User: The target is TusB, a sulfurtransferase complex subunit from Nitrospirota, and the binder is a 66-residue minibinder.

Target sequence: MKPILHIVKNTNDMQAIDIIKRQAMDNAYGVTVVFIHNIESLPSISNARICVLREAILDKTTSFNNTPEAELIDYTDMLNMVFSVESVTVW

Starting binder: SAWEEFLRFLREQGAKNVEEFFKKVKSDPGLKSKVVNRLRELFEQIDEEDKPAVREFFRRLKEALQ

Computed backbone of the complex, before any changes:
């Protein structure tokens, strides 16, 4: 399994989300997605680890209870992921 | 993108995690200069909406170098 990190600026970037969904369905990849700003609502992505940067949600904190699998992380957590994965894509 | 180039630069330095990366930076003035220059370039090229993330990285680098 190849660990892959996607950093996504905007929860409404449907092209990025579609590509990530296709990668997450492939058993060859371990997919993690970090949303870093412009968080209006979190998409559901099967078989992916969904993370939200804590700094990104300061203005809109209540709507994220709809995605119980989402993890709140800080910049250190995100950077540690950057160092540990096989590839990083920024959308 | 400027983000991807910067993150690739970080990954190329051989550290396993953030702690190890900052140890390398603290002990290697050449690497420190490269990191600061790359952060400056990233900050200049990146959209305004992304600048808070770059400022946070500068802040953590500054803390690590104390």
């Amino acid at each position: 399994m190849k660990p892959i990190l996607h950093i996504v600026k905007n929860t409404n970037d449907m092209q990025a989300i579609d590509i990530i969904k296709r990668q997450a369905m492939d058993n060859a990849y371990g997919v993690t997605v970090v949303f870093i700003h412009n968080i209006e609502s979190l998409p559901s992505i099967s078989n992916a680890r969904i993370c939200v940067l804590r700094e990104a949600i300061l203005d809109k904190t209540t709507s994220f209870n709809n995605t119980p699998e989402a993890e709140l992380i800080d910049y250190t957590d995100m950077l540690n992921m950057v160092f540990s994965v096989e590839s990083v894509t920024v959308w | 993108s400027a983000w991807e180039e910067f993150l690739r630069f970080l990954r190329e330095q051989g550290a396993k995690n953030v702690e190890e990366f900052f140890k390398k930076v603290k002990s290697d003035p050449g690497l420190k200069s490269k990191v600061v220059n790359r952060l400056r370039e990233l900050f200049e090229q990146i959209d305004e909406e992304d600048k808070p993330a770059v400022r946070e990285f500068f802040r953590r680098l500054k803390e690590a170098l104390q």

Where on the target does the binder sit?

Advisor: It covers a helical face bearing target Y75, L79, V82 and F83, the strand around target V88 and V90, and loops carrying target K9 and H37. All structures and outcomes here are computed rather than measured, with each effect drawn from comparing predicted interfaces.

User: Call the best design so far the template. Would the binder mutant S27A be predicted to bind better or worse than the starting template?

Advisor: Neither; about the same. Binder position 27, in helix 2, makes no lasting target contact as serine or alanine. The template keeps serine.

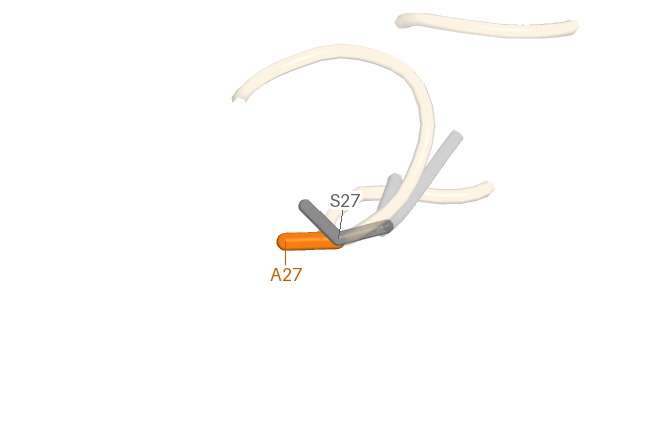
S27A, with no target residue near enough to draw; close-ups show the old side chain in gray, the new in orange and target residues in blue. Only one of the repeated predictions is pictured each time, with dashes for its possible hydrogen bonds; a bond that most other predictions lack is treated as absent in the text.

User: Would A15G be a gain or a loss for binding?

Advisor: A predicted loss. The binder's loop residue A15 rests against target F83, and the mutant has no reliable placement. Glycine removes that methyl group and adds backbone flexibility, either of which could be responsible.

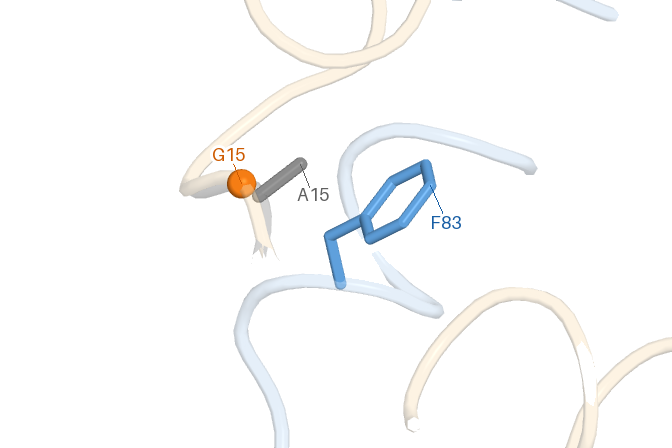
A15G beside target F83.

User: Is it fair to say that L10V/F21M/F57L outperforms the template?

Advisor: No, it is predicted to do far worse. Binder L10 and F21, from helices 1 and 2, meet target F83, while binder F57 in helix 4 covers target L79. The mutant's pose is uncertain. All the replacements are hydrophobic, which suggests that size and shape matter too.

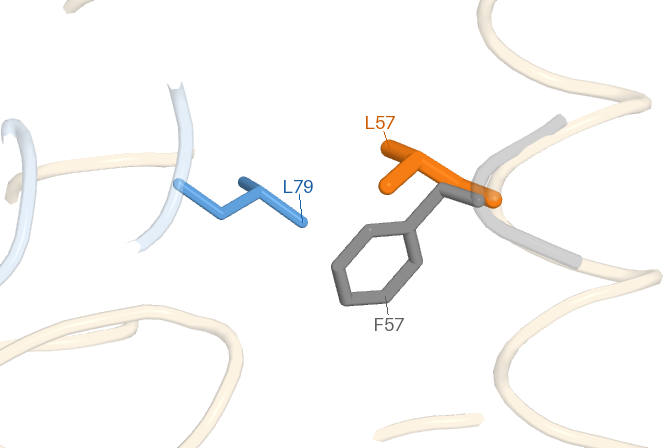
F57L laid onto the template's pose, with target L79.

User: Would E4D bind better or worse?

Advisor: About the same in the prediction, so E4 stays. In binder helix 1, it lies against target V90 and hydrogen-bonds to its backbone. The shorter aspartate only grazes target V88, T89 and V90, so that bond seems dispensable here.

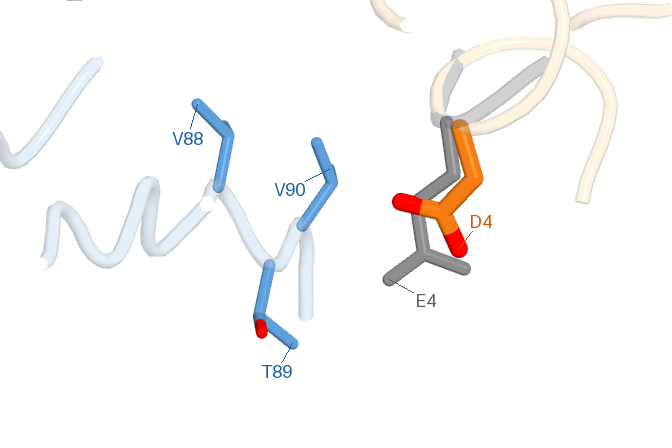
E4D with target V88, T89 and V90.

User: Is E4M/A15R/R60E a gain or a loss?

Advisor: A computed loss. In the template, binder E4 bonds to the target V90 backbone, A15 touches target F83, and R60 in helix 4 hydrogen-bonds to target T76. The mutant cannot be placed with confidence, so its contacts offer no explanation.

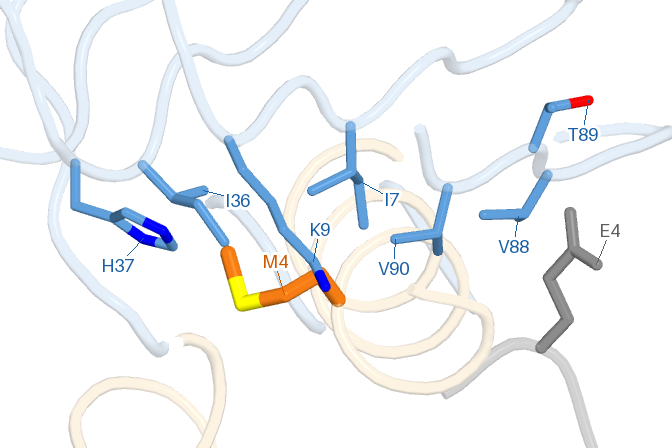
E4M laid onto the template's pose, with target residues including K9, H37 and V90.

User: Does R11A/A15Y/E49Q outperform the template?

Advisor: No, it is expected to underperform. Binder R11, in helix 1, hydrogen-bonds to the backbone of target V82, V85 and E86, which an alanine side chain cannot do. That is a plausible cause, but the binder residues facing target F83 and H37 change too, and no dependable pose emerges.

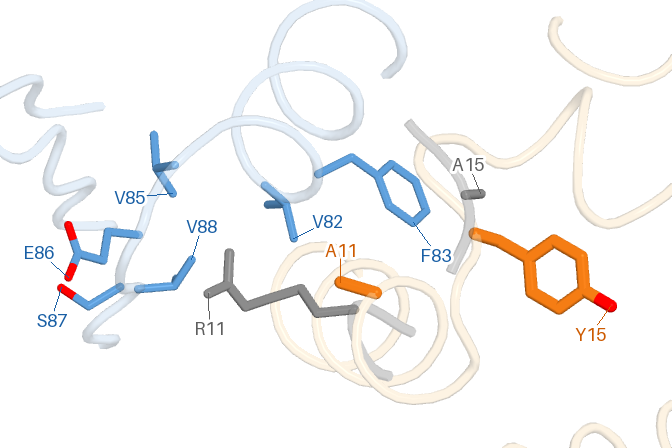
R11A/A15Y laid onto the template's pose, with target residues including V82, F83, V85 and E86.

User: Would L7Y/L10D bind better or worse?

Advisor: Far worse, by prediction. Binder L7 and L10 in helix 1 cover target V82 and F83, respectively. The mutant's position is unresolved, but burying a charged aspartate against phenylalanine would probably be costly, and the tyrosine may contribute.

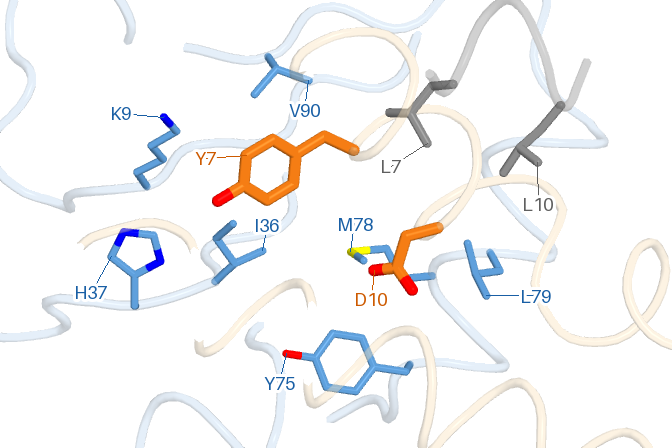
L7Y/L10D laid onto the template's pose, with target residues including Y75, L79 and V90.

User: Would D47H/E49D/A53R be a gain or a loss?

Advisor: A modelled loss. The binder's loop residue D47 brushes target K9, while in helix 4, E49 meets target H37 and A53 sits against target Y75. Arginine may fit poorly there, though without a trustworthy pose that is conjecture.

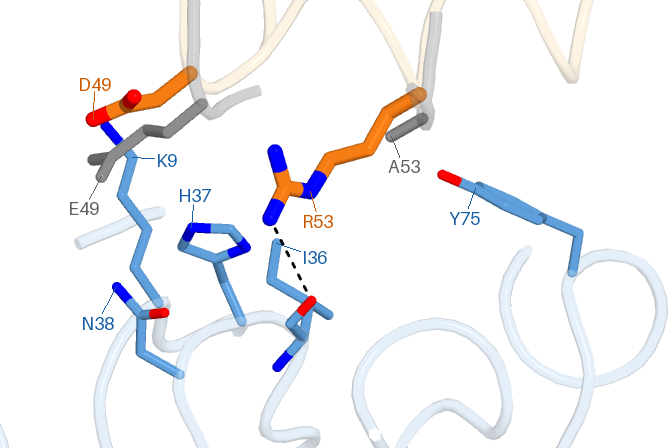
A53R/E49D with target K9, I36, H37, N38 and Y75.

User: Does L7F/E49R/E56V outperform the template?

Advisor: Yes, it is predicted to, and it becomes the template. Where binder L7 meets only target V82, F7 also reaches target I7 and V90. Binder R49 just skims target N10 and H37, V56 gives up the glutamate's contact with target Y75, and binder D50 loses its salt bridge to target K9. Fuller hydrophobic packing by the ring is the likeliest benefit, although it is not tested alone.

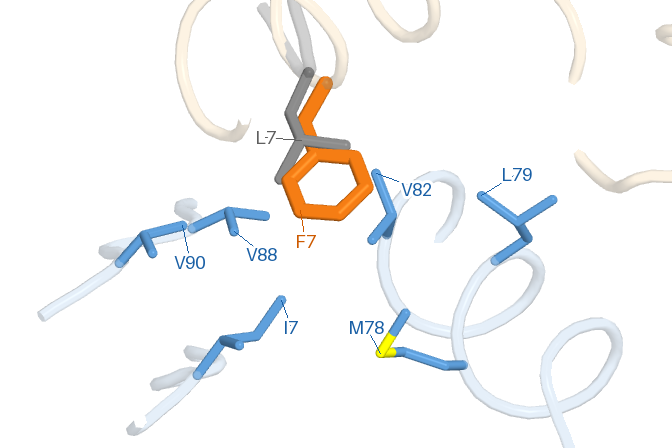
L7F among target I7, M78, L79, V82, V88 and V90.

User: Would A53L/R60M bind better or worse than this template?

Advisor: Better, as modelled, and both mutations carry forward. Binder A53 touches only target Y75, whereas leucine also reaches the target's I36, L53 and E55, and its backbone hydrogen-bonds to Y75. Binder M60 trades a hydrogen bond with target T76 for packing against target Y75 and L79. Binder D47 and D50 gain salt bridges to target K9, and binder V56 meets target Y75, suggesting that helix 4 sits more snugly.

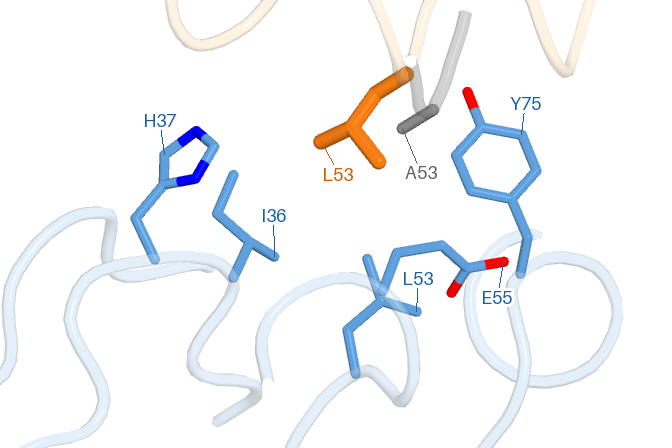
A53L with target I36, H37, L53, E55 and Y75.

User: Is V18L/R49E a gain or a loss?

Advisor: Neither, in the prediction, so the template stands. In helix 2, binder L18 keeps the valine's contacts with target L79 and F83 and its backbone bond to target N80, though it stops packing against N80. Binder E49 still lies against target H37 and adds a backbone hydrogen bond to it. Either charge seems acceptable there.

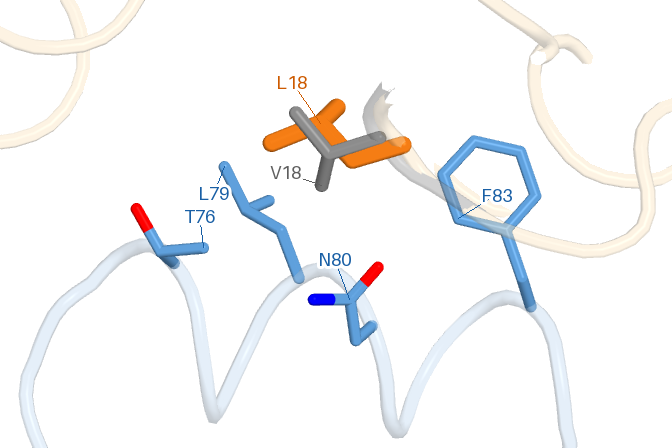
V18L with target T76, L79, N80 and F83.

User: Is it fair to say that R11V/D50S outperforms the template?

Advisor: No, its predicted binding is worse. Binder V11 touches target V82 and F83 but lacks the arginine's bonds to the target backbone. Binder S50 hardly reaches target H37, losing the aspartate's hydrogen bond there and its salt bridge to target K9. Losing either polar anchor could explain it.

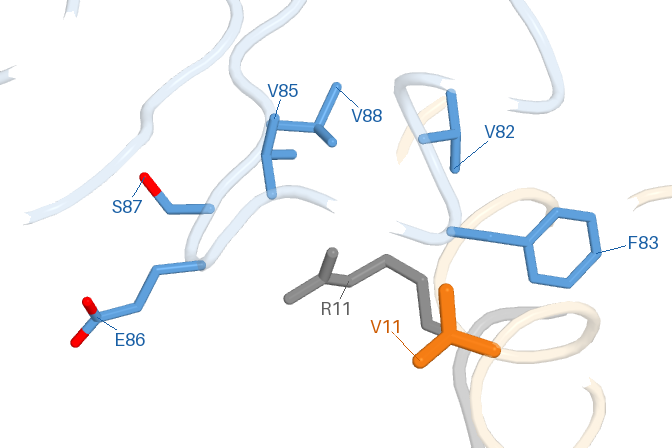
R11V with target residues including V82, F83, V85 and E86.

User: Would K34R bind better or worse?

Advisor: Neither, as computed, and K34 stays. In binder helix 3, neither lysine nor arginine holds a consistent contact with the target.

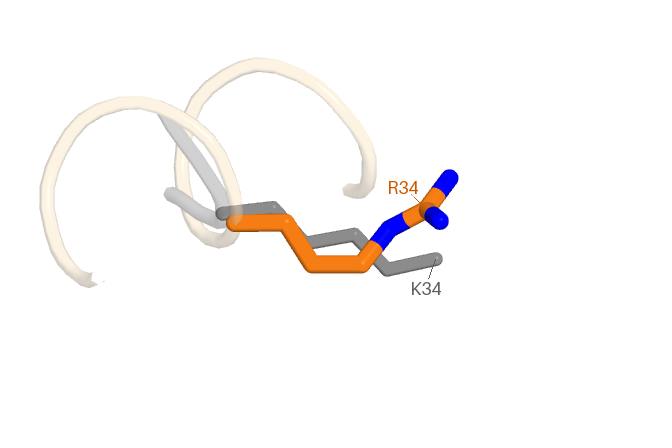
K34R, with no target residue close enough to show.

User: Would L10F/R11Y be a gain or a loss?

Advisor: A large predicted loss, with no convincing pose. Tyrosine is unlikely to reproduce binder R11's bonds to the target backbone, and phenylalanine may crowd target F83 where binder L10 fits. Their effects cannot be separated.

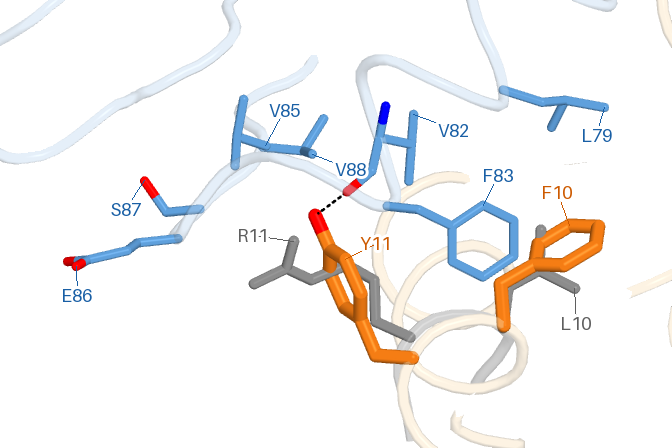
L10F/R11Y with target residues including V82, F83, V85 and E86.

User: Does W3Y/F7Y outperform the template?

Advisor: No, it is modelled to underperform. In helix 1, binder Y3 retains the tryptophan's contact with target V90 and adds target K9. Binder Y7 keeps the ring's packing and hydrogen-bonds to target Y75. However, binder L53 loses its packing and backbone bond with Y75, and binder D47 its salt bridge to K9. The new contacts may displace more useful ones.

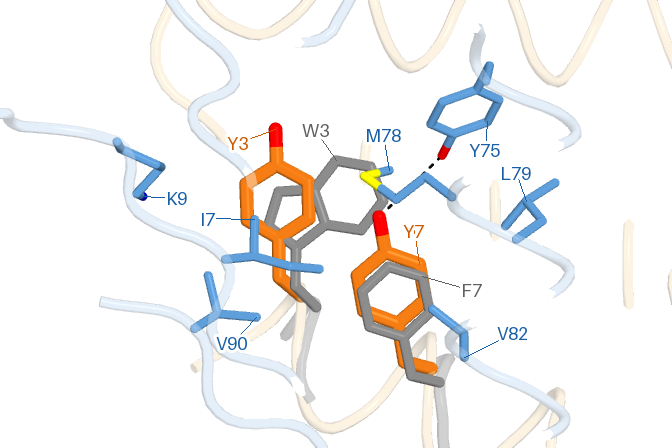
W3Y/F7Y with target residues including I7, K9, Y75, V82 and V90.

User: Would K16I bind better or worse?

Advisor: About the same, by prediction, so lysine remains. This binder loop position only brushes target F83 with either side chain, so the added hydrophobic surface apparently goes unused.

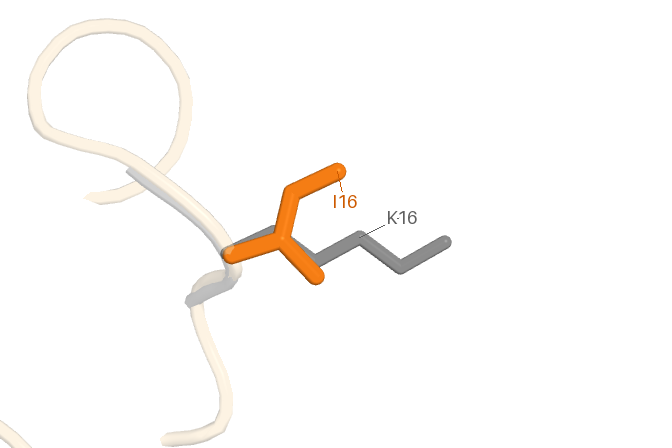
K16I, with no target residue within drawing distance.

User: Is V56E a gain or a loss?

Advisor: A predicted gain, making this the template. It restores the original glutamate in binder helix 4, showing that a mutation carried along in a successful group can be worth undoing. Both side chains lie against target Y75, and binder V18 loses packing with target L79 and N80, so the contacts do not explain the gain.

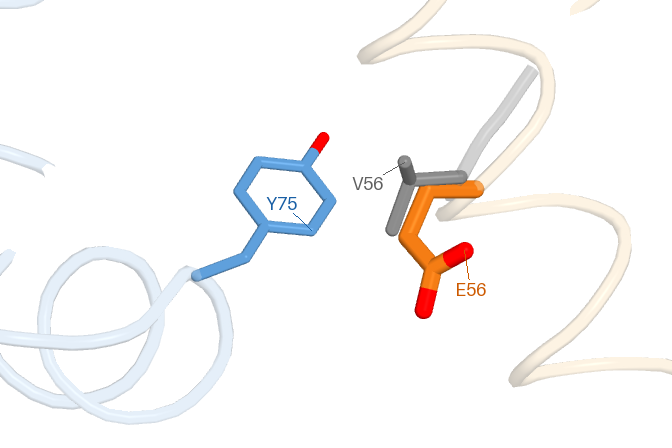
V56E beside target Y75.

User: Does E4Q/A15E/D50H outperform the template?

Advisor: No, it is predicted to fall far short. Binder Q4 bonds to the backbone of target V88 and V90 but loses the glutamate's packing, and binder E15 scarcely meets target F83. Binder H50 touches target K9 and H37 without the aspartate's salt bridge or hydrogen bond. Binder D47 also loses its bridge to K9, and F7 its contact with target V88, although binder R11 and V18 regain some packing. Lost charge pairing and a charge beside F83 are both plausible causes.

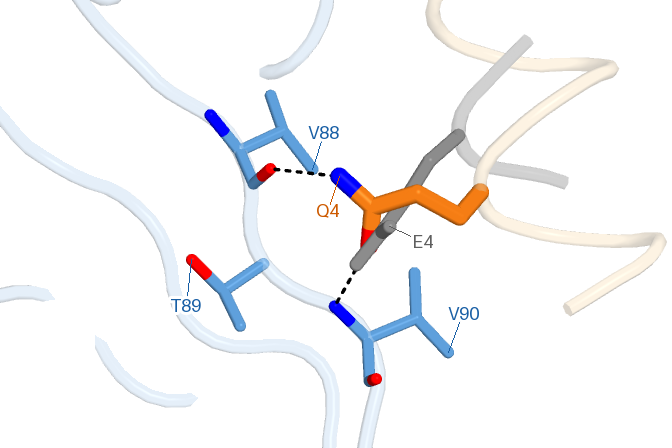
E4Q with target V88, T89 and V90.

User: Which design is best overall?

Advisor: The one carrying L7F/E49R/A53L/R60M, whose predicted binding is far better than the start's, with a confidently modelled interface.

Its sequence: SAWEEFFRFLREQGAKNVEEFFKKVKSDPGLKSKVVNRLRELFEQIDERDKPLVREFFRMLKEALQ

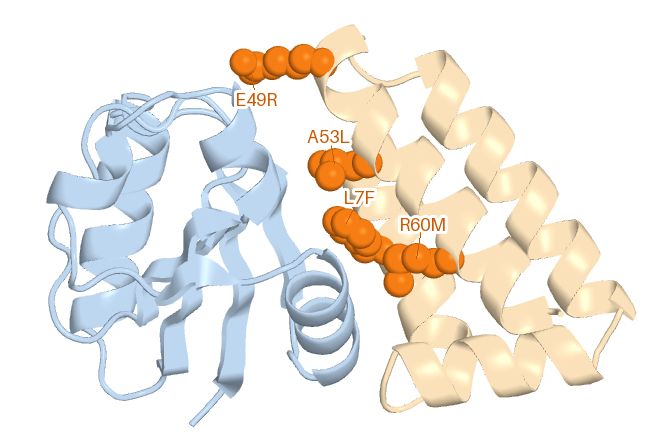
The whole final complex, with the target pale blue, the binder pale orange and side chains that differ from the start as orange spheres.

User: What does this target want from a binder?

Advisor: The predictions favor a closely fitted hydrophobic center. That means phenylalanine at binder position 7 against target I7, V82, V88 and V90, with binder L53, F57 and M60 over the patch formed by target Y75 and L79. Around target F83, they favor keeping binder L10, A15 and F21.

At the edges, they favor binder R11 for bonding to the target backbone, acidic D47 and D50 for pairing with target K9, and glutamate over valine at binder position 56. Binder positions 4, 16, 18, 27, 34 and 49 each tolerate some change.

They argue against glycine at binder position 15. Less certainly, since these mutations come in groups, they also argue against replacing binder L10, R11 or D50, putting bulk or charge at position 15, or adding a hydroxyl to the ring at position 7.